Scientist: The target is a bacterial ABM domain-containing protein, with this sequence: MFNNVGWIIEGKIRKGHEAEFKAVVNEMVAATKKEGGTLNYQYYVTDDGNVLIYEHFKDSKSAHKHIDSWDNFADRWIAAAEPTRLVHLGDMPQDLRERHSGLQSTLYHPYAGFERSGGKAH

The starting minibinder is: GEELVRRMVEAGMRAFREVEKRRSQMTPREFAHELRMRARVEMFKVLEEYGLERFRTAIHIILAQVSSAETLEEFARELERHLSAFVDEYLN

Predicted structure:
């Protein structure tokens, strides 16, 4: 069974904060790209400012490191966007789930699949 | 449980009163930002007293949802509602 963990976050960019959101997200993407255990870190937006974020980690330890980094950006992110929905993916240990909380979430346990190593995941 | 929520709401209310003293010098957007910054500091102190520092991210998210409140009474009510739901979900 795969040990990956991850989450999907939905939110809304605050009206008038689009430039601020772009700036902080670009910085977060650059910082997160240096995390060896962060397998995917992808922002998707609609034309009217809804955002969906997909984050996927090799394991719980890797996710913890990402949360450590998020504290540096938290106030700026929250100033520019409002998170509205949270989904947790994987066998999320309680300590990790507690660190990534604050919204009610739906937890999905591993069922079947694989992580493609060294192939298309880059 | 219930005592933690009460302490956290009181911490947030202290922050609201402090920032409100300078409200006329701020846009609503600036007020909400200062409220989040000040409230988080006070609420983190309460978390530390309970050994719950692992919930710092949750405090950021809860404050994002309530920092647009216009009055102390609205802020306290919404903060209590979100904190109670959080405690029920993750601590009880």
């Amino acid at each position: 069974m795969f040990n990956n963990v991850g989450w999907i976050i939905e939110g809304k960019i605050r009206k008038g904060h689009e430039a601020e959101f772009k700036a902080v997200v670009n910085e977060m993407v650059a910082a997160t790209k240096k995390e060896g255990g962060t397998l995917n870190y992808q922002y998707y937006v609609t034309d009217d400012g809804n955002v969906l974020i997909y984050e996927h980690f090799k394991d719980s330890k890797s996710a913890h490191k990402h949360i450590d980094s998020w504290d540096n950006f938290a106030d700026r992110w929250i100033a520019a966007a409002e998170p509205t929905r949270l989904v947790h993916l994987g066998d999320m240990p309680q300590d990790l789930r507690e660190r990534h909380s604050g919204l009610q979430s739906t937890l999905y346990h591993p069922y079947a699949g694989f992580e493609r190593s060294g192939g298309k995941a880059h | 449980g219930e005592e933690l929520v009460r302490r956290m709401v009181e911490a947030g209310m202290r922050a609201f009163r402090e920032v409100e003293k300078r409200r006329s010098q701020m846009t609503p957007r600036e007020f909400a930002h200062e409220l989040r910054m000040r409230a988080r500091v006070e609420m983190f102190k309460v978390l530390e007293e309970y050994g719950l520092e692992r919930f710092r991210t949750a405090i950021h998210i809860i404050l994002a949802q309530v920092s647009s409140a216009e009055t102390l009474e609205e802020f306290a009510r919404e903060l209590e509602r979100h904190l109670s739901a959080f405690v029920d979900e993750y601590l009880n």

Colleague: All structures and binding outcomes here are computed predictions, with no experimental measurement behind them.

Scientist: If H60R were made in the binder, would binding suffer?

Colleague: No, it is predicted to hold steady. On the binder's third helix, H60 rests against target W70 and A74. Arginine keeps A74, trades W70 for I78 and forms salt bridges with target D71 and D75. The charges suit each other but bring no net gain here, so the starting design stays.

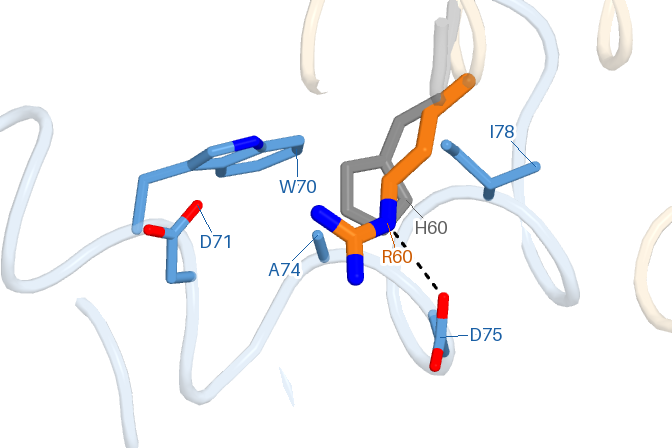
H60R beside target W70, D71, A74, D75 and I78, with the old side chain gray, the new one orange and target residues blue. Here and below, any dashes link polar atoms that lie close in one sampled model; the text counts only contacts that most of the models share.

Scientist: Is I61F likely to harm binding?

Colleague: No, a large benefit is predicted. This third-helix position meets target P83, G102 and L103 with either side chain, so the broad aromatic ring probably fills that space better. Nearby, binder I62 gains contact with G102, binder A64 reaches P83, and binder Q65 hydrogen-bonds to the G102 backbone. This becomes the best design so far.

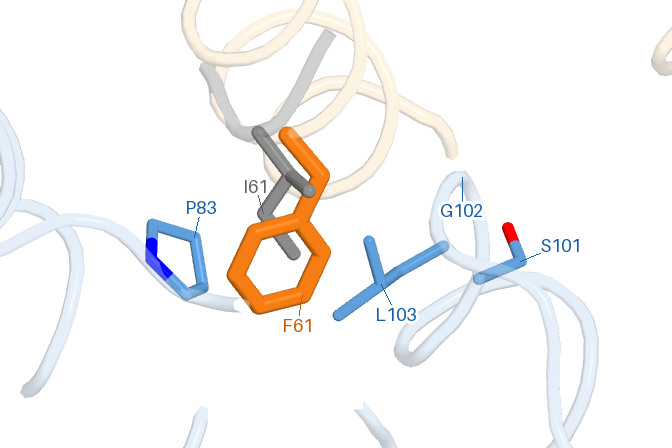
I61F with target P83, S101, G102 and L103.

Scientist: Does pairing F55Y with R56Q help or hurt?

Colleague: It hurts predicted binding. In the binder's loop, tyrosine keeps the contact F55 has with target E98 and adds a hydrogen bond. Position 56 only grazes target D71 either way. However, binder R54 loses its close fit against E98, and binder A58 leaves target S101, which may outweigh the new bond. Neither mutation can be blamed alone, and both are dropped.

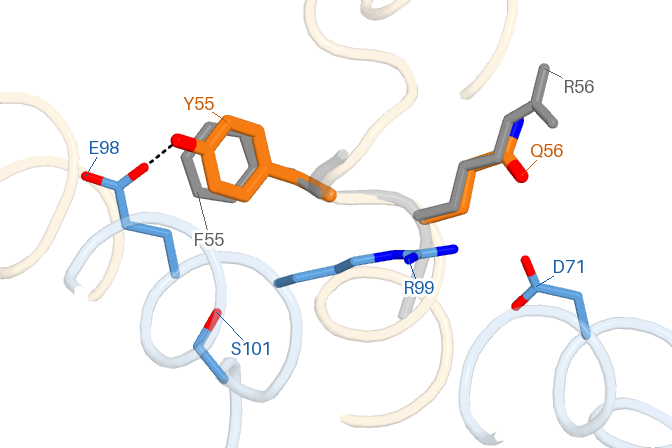
F55Y and R56Q with target D71, E98, R99 and S101.

Scientist: Would a candidate with R40K, H60R and Y90F bind better or worse than the best design so far?

Colleague: Far better, by prediction. On the second helix, K40 keeps the salt bridge to target D75 and also nestles against it. R60 again pairs with target D71 and D75 while lying along A74 and I78. On the fourth helix, F90 lacks tyrosine's hydroxyl and touches target R97 as well as E98 and S101. Binder F61 also reaches target W70. All three mutations are carried forward. H60R is neutral alone in the starting design, so the gain may need the other mutations or the F61 background.

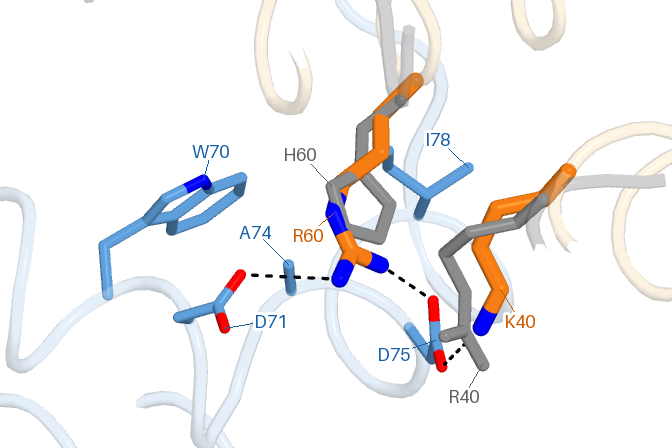
H60R and R40K with target W70, D71, A74, D75 and I78.

Scientist: How do F86W and F90H together affect recognition of the target?

Colleague: Predicted recognition looks essentially the same. Binder position 86, on the fourth helix, only skims target S101 with either ring. The smaller, more polar H90 keeps S101 but gives up target R97 and E98, and binder E89 loses its salt bridge to R97. The contacts don't explain why those losses are tolerated. Neither mutation is kept.

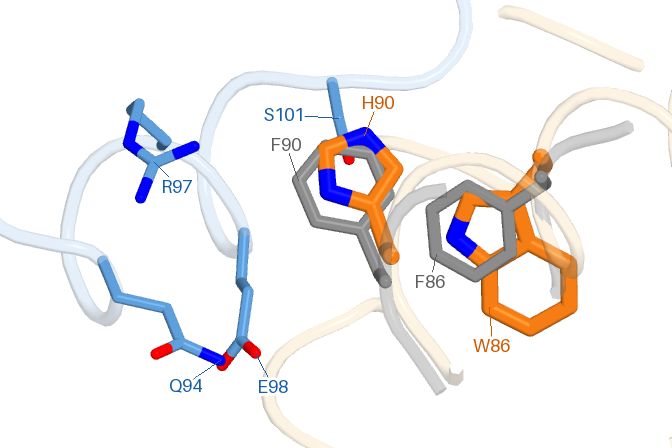
F90H and F86W with target Q94, R97, E98 and S101.

Scientist: Would a candidate with I62N, Q65L and E89R outcompete the best design so far?

Colleague: No, it is predicted to lose. N62 replaces a nonpolar contact with target G102 by a hydrogen bond to its backbone. L65 still meets target L103 but cannot make glutamine's bond to G102. Reversing the charge at binder position 89 removes the salt bridge with target R97. Any of these could contribute, and all are discarded.

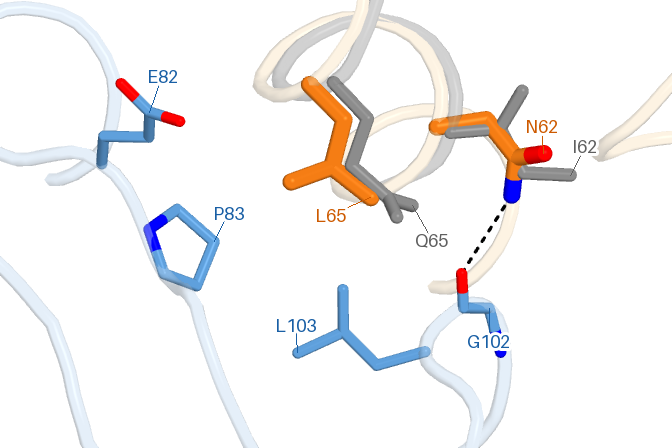
Q65L and I62N with target E82, P83, G102 and L103.

Scientist: If A58N and E89A were made, would binding suffer?

Colleague: Yes, predicted binding suffers badly. The small A58, on the third helix, sits against target S101. Asparagine hydrogen-bonds to the backbone of target E98, S101 and G102, yet binder T57 and F61 lose interactions with target W70, and binder I62 leaves G102. Its extra bulk may displace the helix. E89A also removes the bridge to target R97, so the cause is unresolved. The pair is dropped.

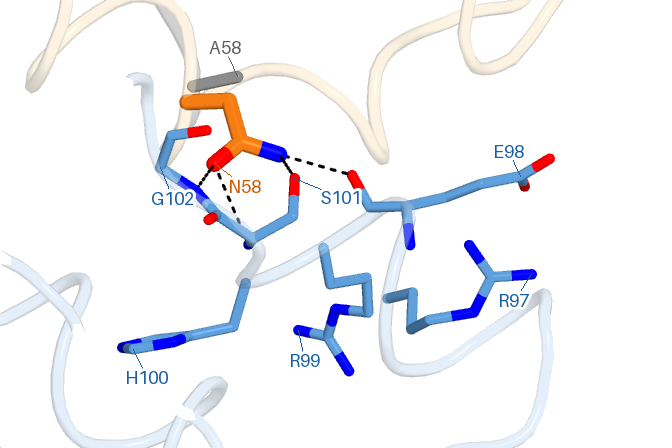
A58N with the target stretch from R97 to G102.

Scientist: Is R60N likely to be harmful?

Colleague: Yes, the predicted harm is large. Short, neutral asparagine loses the salt bridges to target D71 and D75 and scarcely reaches A74 and I78. Histidine does as well as arginine in the starting design, so reaching this target helix may matter as much as charge. R60 stays.

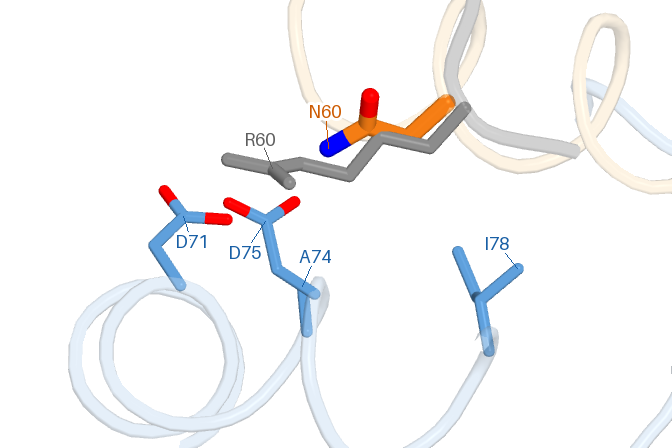
R60N with target D71, A74, D75 and I78.

Scientist: Does F86L in the binder help or hurt?

Colleague: It helps, according to the prediction. Phenylalanine only brushes target S101, and leucine is similarly marginal against S101 and G102, while binder T57 loses its hydrogen bond to target W70. These contacts don't account for the gain, though a smaller side chain might let the binder's helices settle differently. F86L is carried forward.

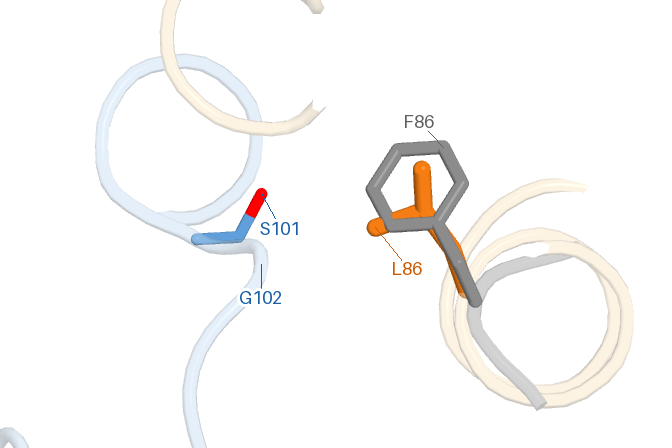
F86L with target S101 and G102.

Scientist: Would L86Y at that same position bind better or worse?

Colleague: Worse than leucine, as modelled. Tyrosine makes fuller contact with target S101 and hydrogen-bonds to the backbone of target E98, but binder A58 loses its hold on S101. Leucine outranks both phenylalanine and tyrosine, suggesting that an aromatic ring fits less comfortably here. The binder keeps L86.

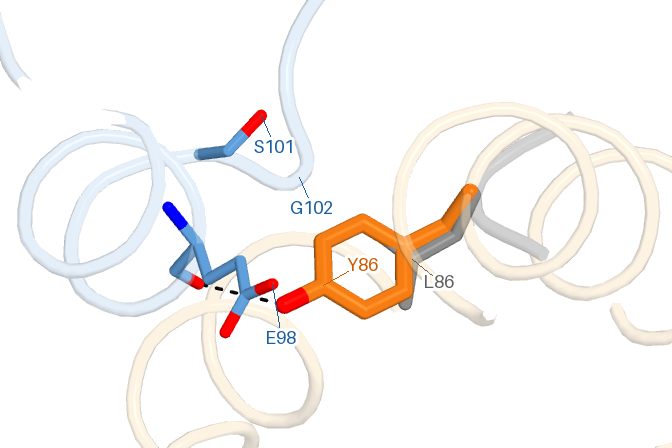
L86Y with target E98, S101 and G102.

Scientist: What does R29L do to recognition?

Colleague: It looks essentially unchanged in the prediction. R29, on the binder's second helix, lies against target H17 and hydrogen-bonds to it and to the backbone of target K15. Leucine loses those bonds and hardly reaches either residue, so they appear dispensable. The mutation isn't retained.

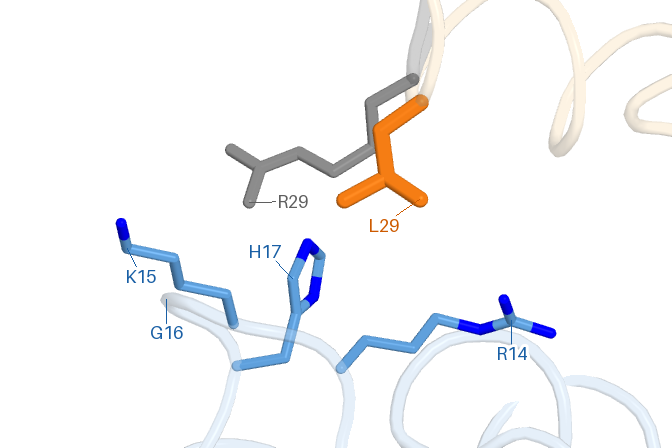
R29L with target R14, K15, G16 and H17.

Scientist: Would the M43L candidate outcompete the best design so far?

Colleague: Plausibly not; they are predicted to be evenly matched. Neither side chain at this second-helix position makes lasting contact with the target, and both are hydrophobic. Binder R60 loses its bridge to target D71 without evident cost. M43 stays.

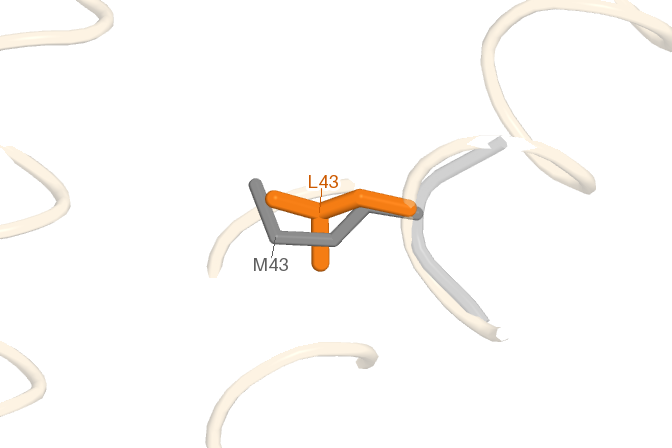
M43L, with no target residue close enough to be drawn.

Scientist: If R36Q and I62V were made, would binding suffer?

Colleague: Yes, it is expected to suffer. On the second helix, Q36 removes a positive charge near target R14, which sounds favorable, but it also loses most of arginine's contact with target I78. The smaller V62 still touches target G102. Reduced packing may outweigh the relief from repulsion, though the two mutations aren't separated. Both are dropped.

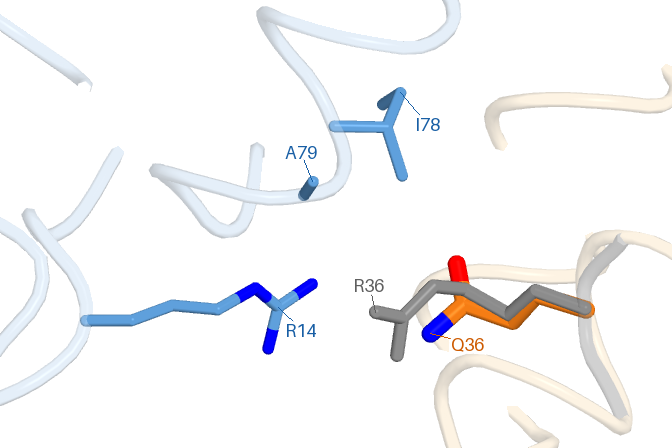
R36Q with target R14, I78 and A79.

Scientist: Is A64K likely to harm binding?

Colleague: Yes, the prediction is that it does. A64, on the third helix, tucks against target P83. Lysine keeps that contact, forms a salt bridge with target E82 and hydrogen-bonds to the backbone of target I78 and A81. It also brings positive charge close to target R14. That repulsion, or the cost of confining a long charged side chain, may exceed the gains. A64 stays.

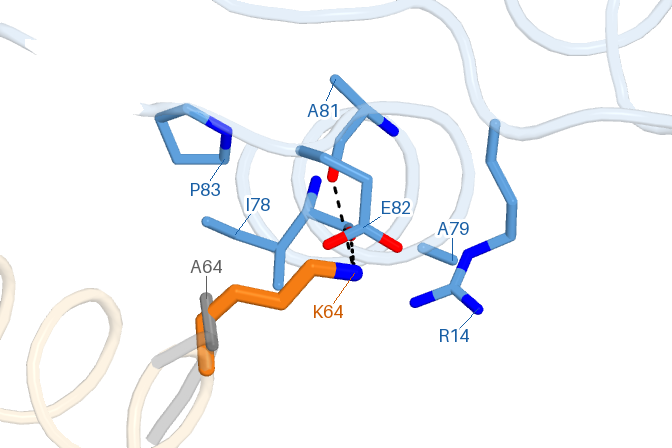
A64K with target R14, I78, A81, E82 and P83.

Scientist: Does combining R29D and V41D help or hurt?

Colleague: It helps predicted binding. Neither aspartate, both on the second helix, touches the target consistently, and the bonds from R29 to target K15 and H17 vanish. Elsewhere, binder F61 gains target I78 and L86, while binder R60 lets go of target D71 and I78. A more negative helix might sit better near target R14 and K15, but direct contacts don't explain the result or say which mutation matters. Both are carried forward.

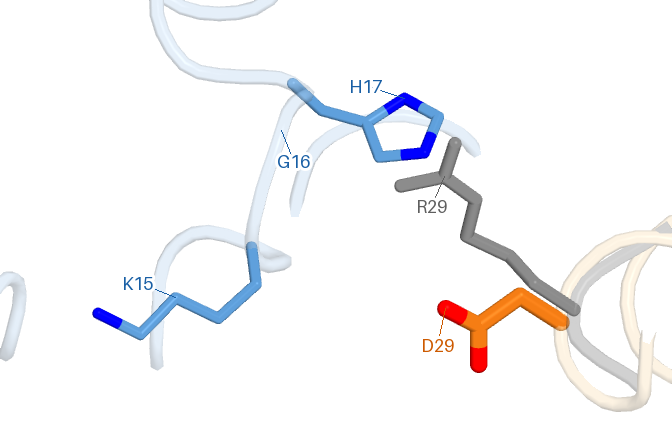
R29D with target K15, G16 and H17.

Scientist: Would a candidate with F55A, T57S and A58G bind better or worse?

Colleague: Far worse than the best design so far, by prediction. Every side chain shrinks. A55 retains little contact with target E98, and G58 little with target S101, although S57 preserves the hydrogen bond to target W70. Binder F61 also slips from target I78 and L86. Lost packing and glycine's tendency to loosen helices are plausible causes, with no single mutation isolated. None is kept.

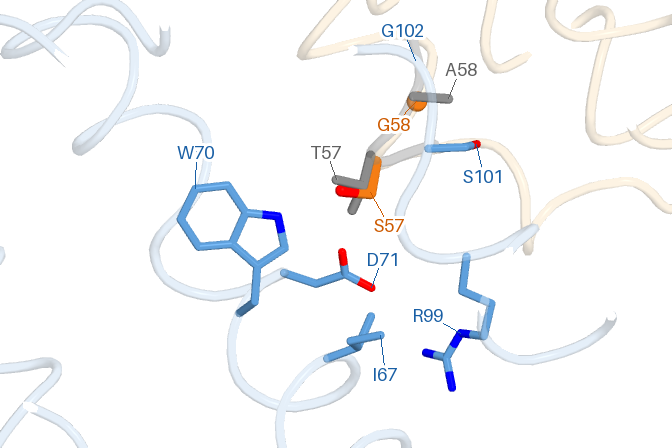
T57S and A58G with target I67, W70, D71, S101 and G102.

Scientist: How does R54K affect recognition?

Colleague: Modelled recognition is about the same. From the binder's loop, lysine lies against target E98 and forms a salt bridge with it, just as arginine does. Either long, positive side chain seems adequate, and R54 remains.

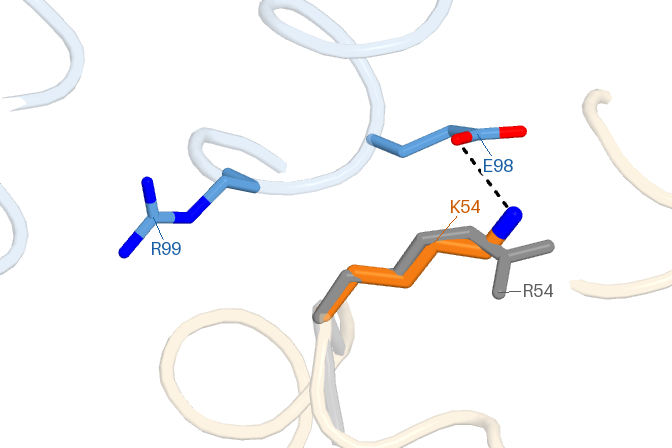
R54K with target E98 and R99.

Scientist: Would the F61Y candidate outcompete the best design so far?

Colleague: Probably not; the predictions put them level. Tyrosine keeps the ring's contacts with target I78, P83, L86, G102 and L103, losing only W70. The shared aromatic ring appears to be what counts, with no benefit from the hydroxyl. F61 stays.

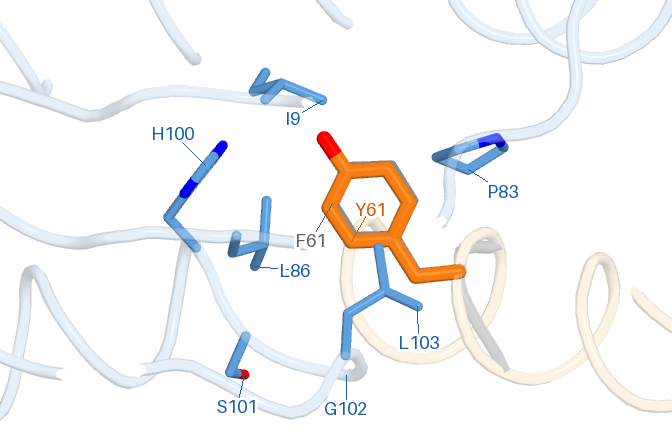
F61Y with target I9, P83, L86, G102 and L103.

Scientist: Which design ranks best overall?

Colleague: The one carrying R29D, R40K, V41D, H60R, I61F, F86L and Y90F. It is predicted to bind far better than the start, with a confidently modelled interface. Its sequence is: GEELVRRMVEAGMRAFREVEKRRSQMTPDEFAHELRMRAKDEMFKVLEEYGLERFRTAIRFILAQVSSAETLEEFARELERHLSALVDEFLN

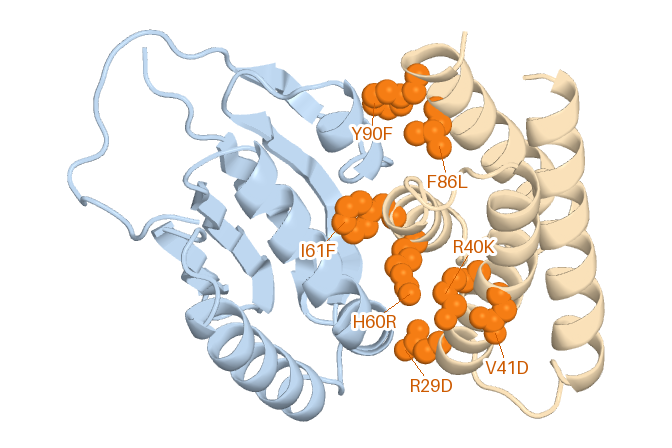
The final complex, with the target pale blue, the binder pale orange and side chains that differ from the start as orange spheres.

Scientist: What does this target want from a binder?

Colleague: The predictions favor an interface built around the binder's third helix. The clearest preference is an aromatic ring at position 61, against target P83, G102 and L103. Position 60 needs reach, with arginine far ahead of asparagine, and it joins binder K40 in pairing with target D75. Alanine suits binder positions 58 and 64, facing target S101 and P83. Binder T57, I62 and Q65 complete this face, though evidence for them and for A58 comes only from combined mutations.

Around that helix, the predictions favor arginine or lysine at binder position 54 and phenylalanine at 55, both against target E98, and leucine at binder position 86. Binder F90 covers target R97, E98 and S101, although its own contribution is uncertain. The aspartates at 29 and 41 are favored as a pair, without direct contact.

They argue against shrinking 55, 57 and 58 together, or putting larger polar side chains where the interface alanines sit. Several candidates gain hydrogen bonds or a salt bridge and still lose predicted binding, so each new bond has to be weighed against the packing and charges around it.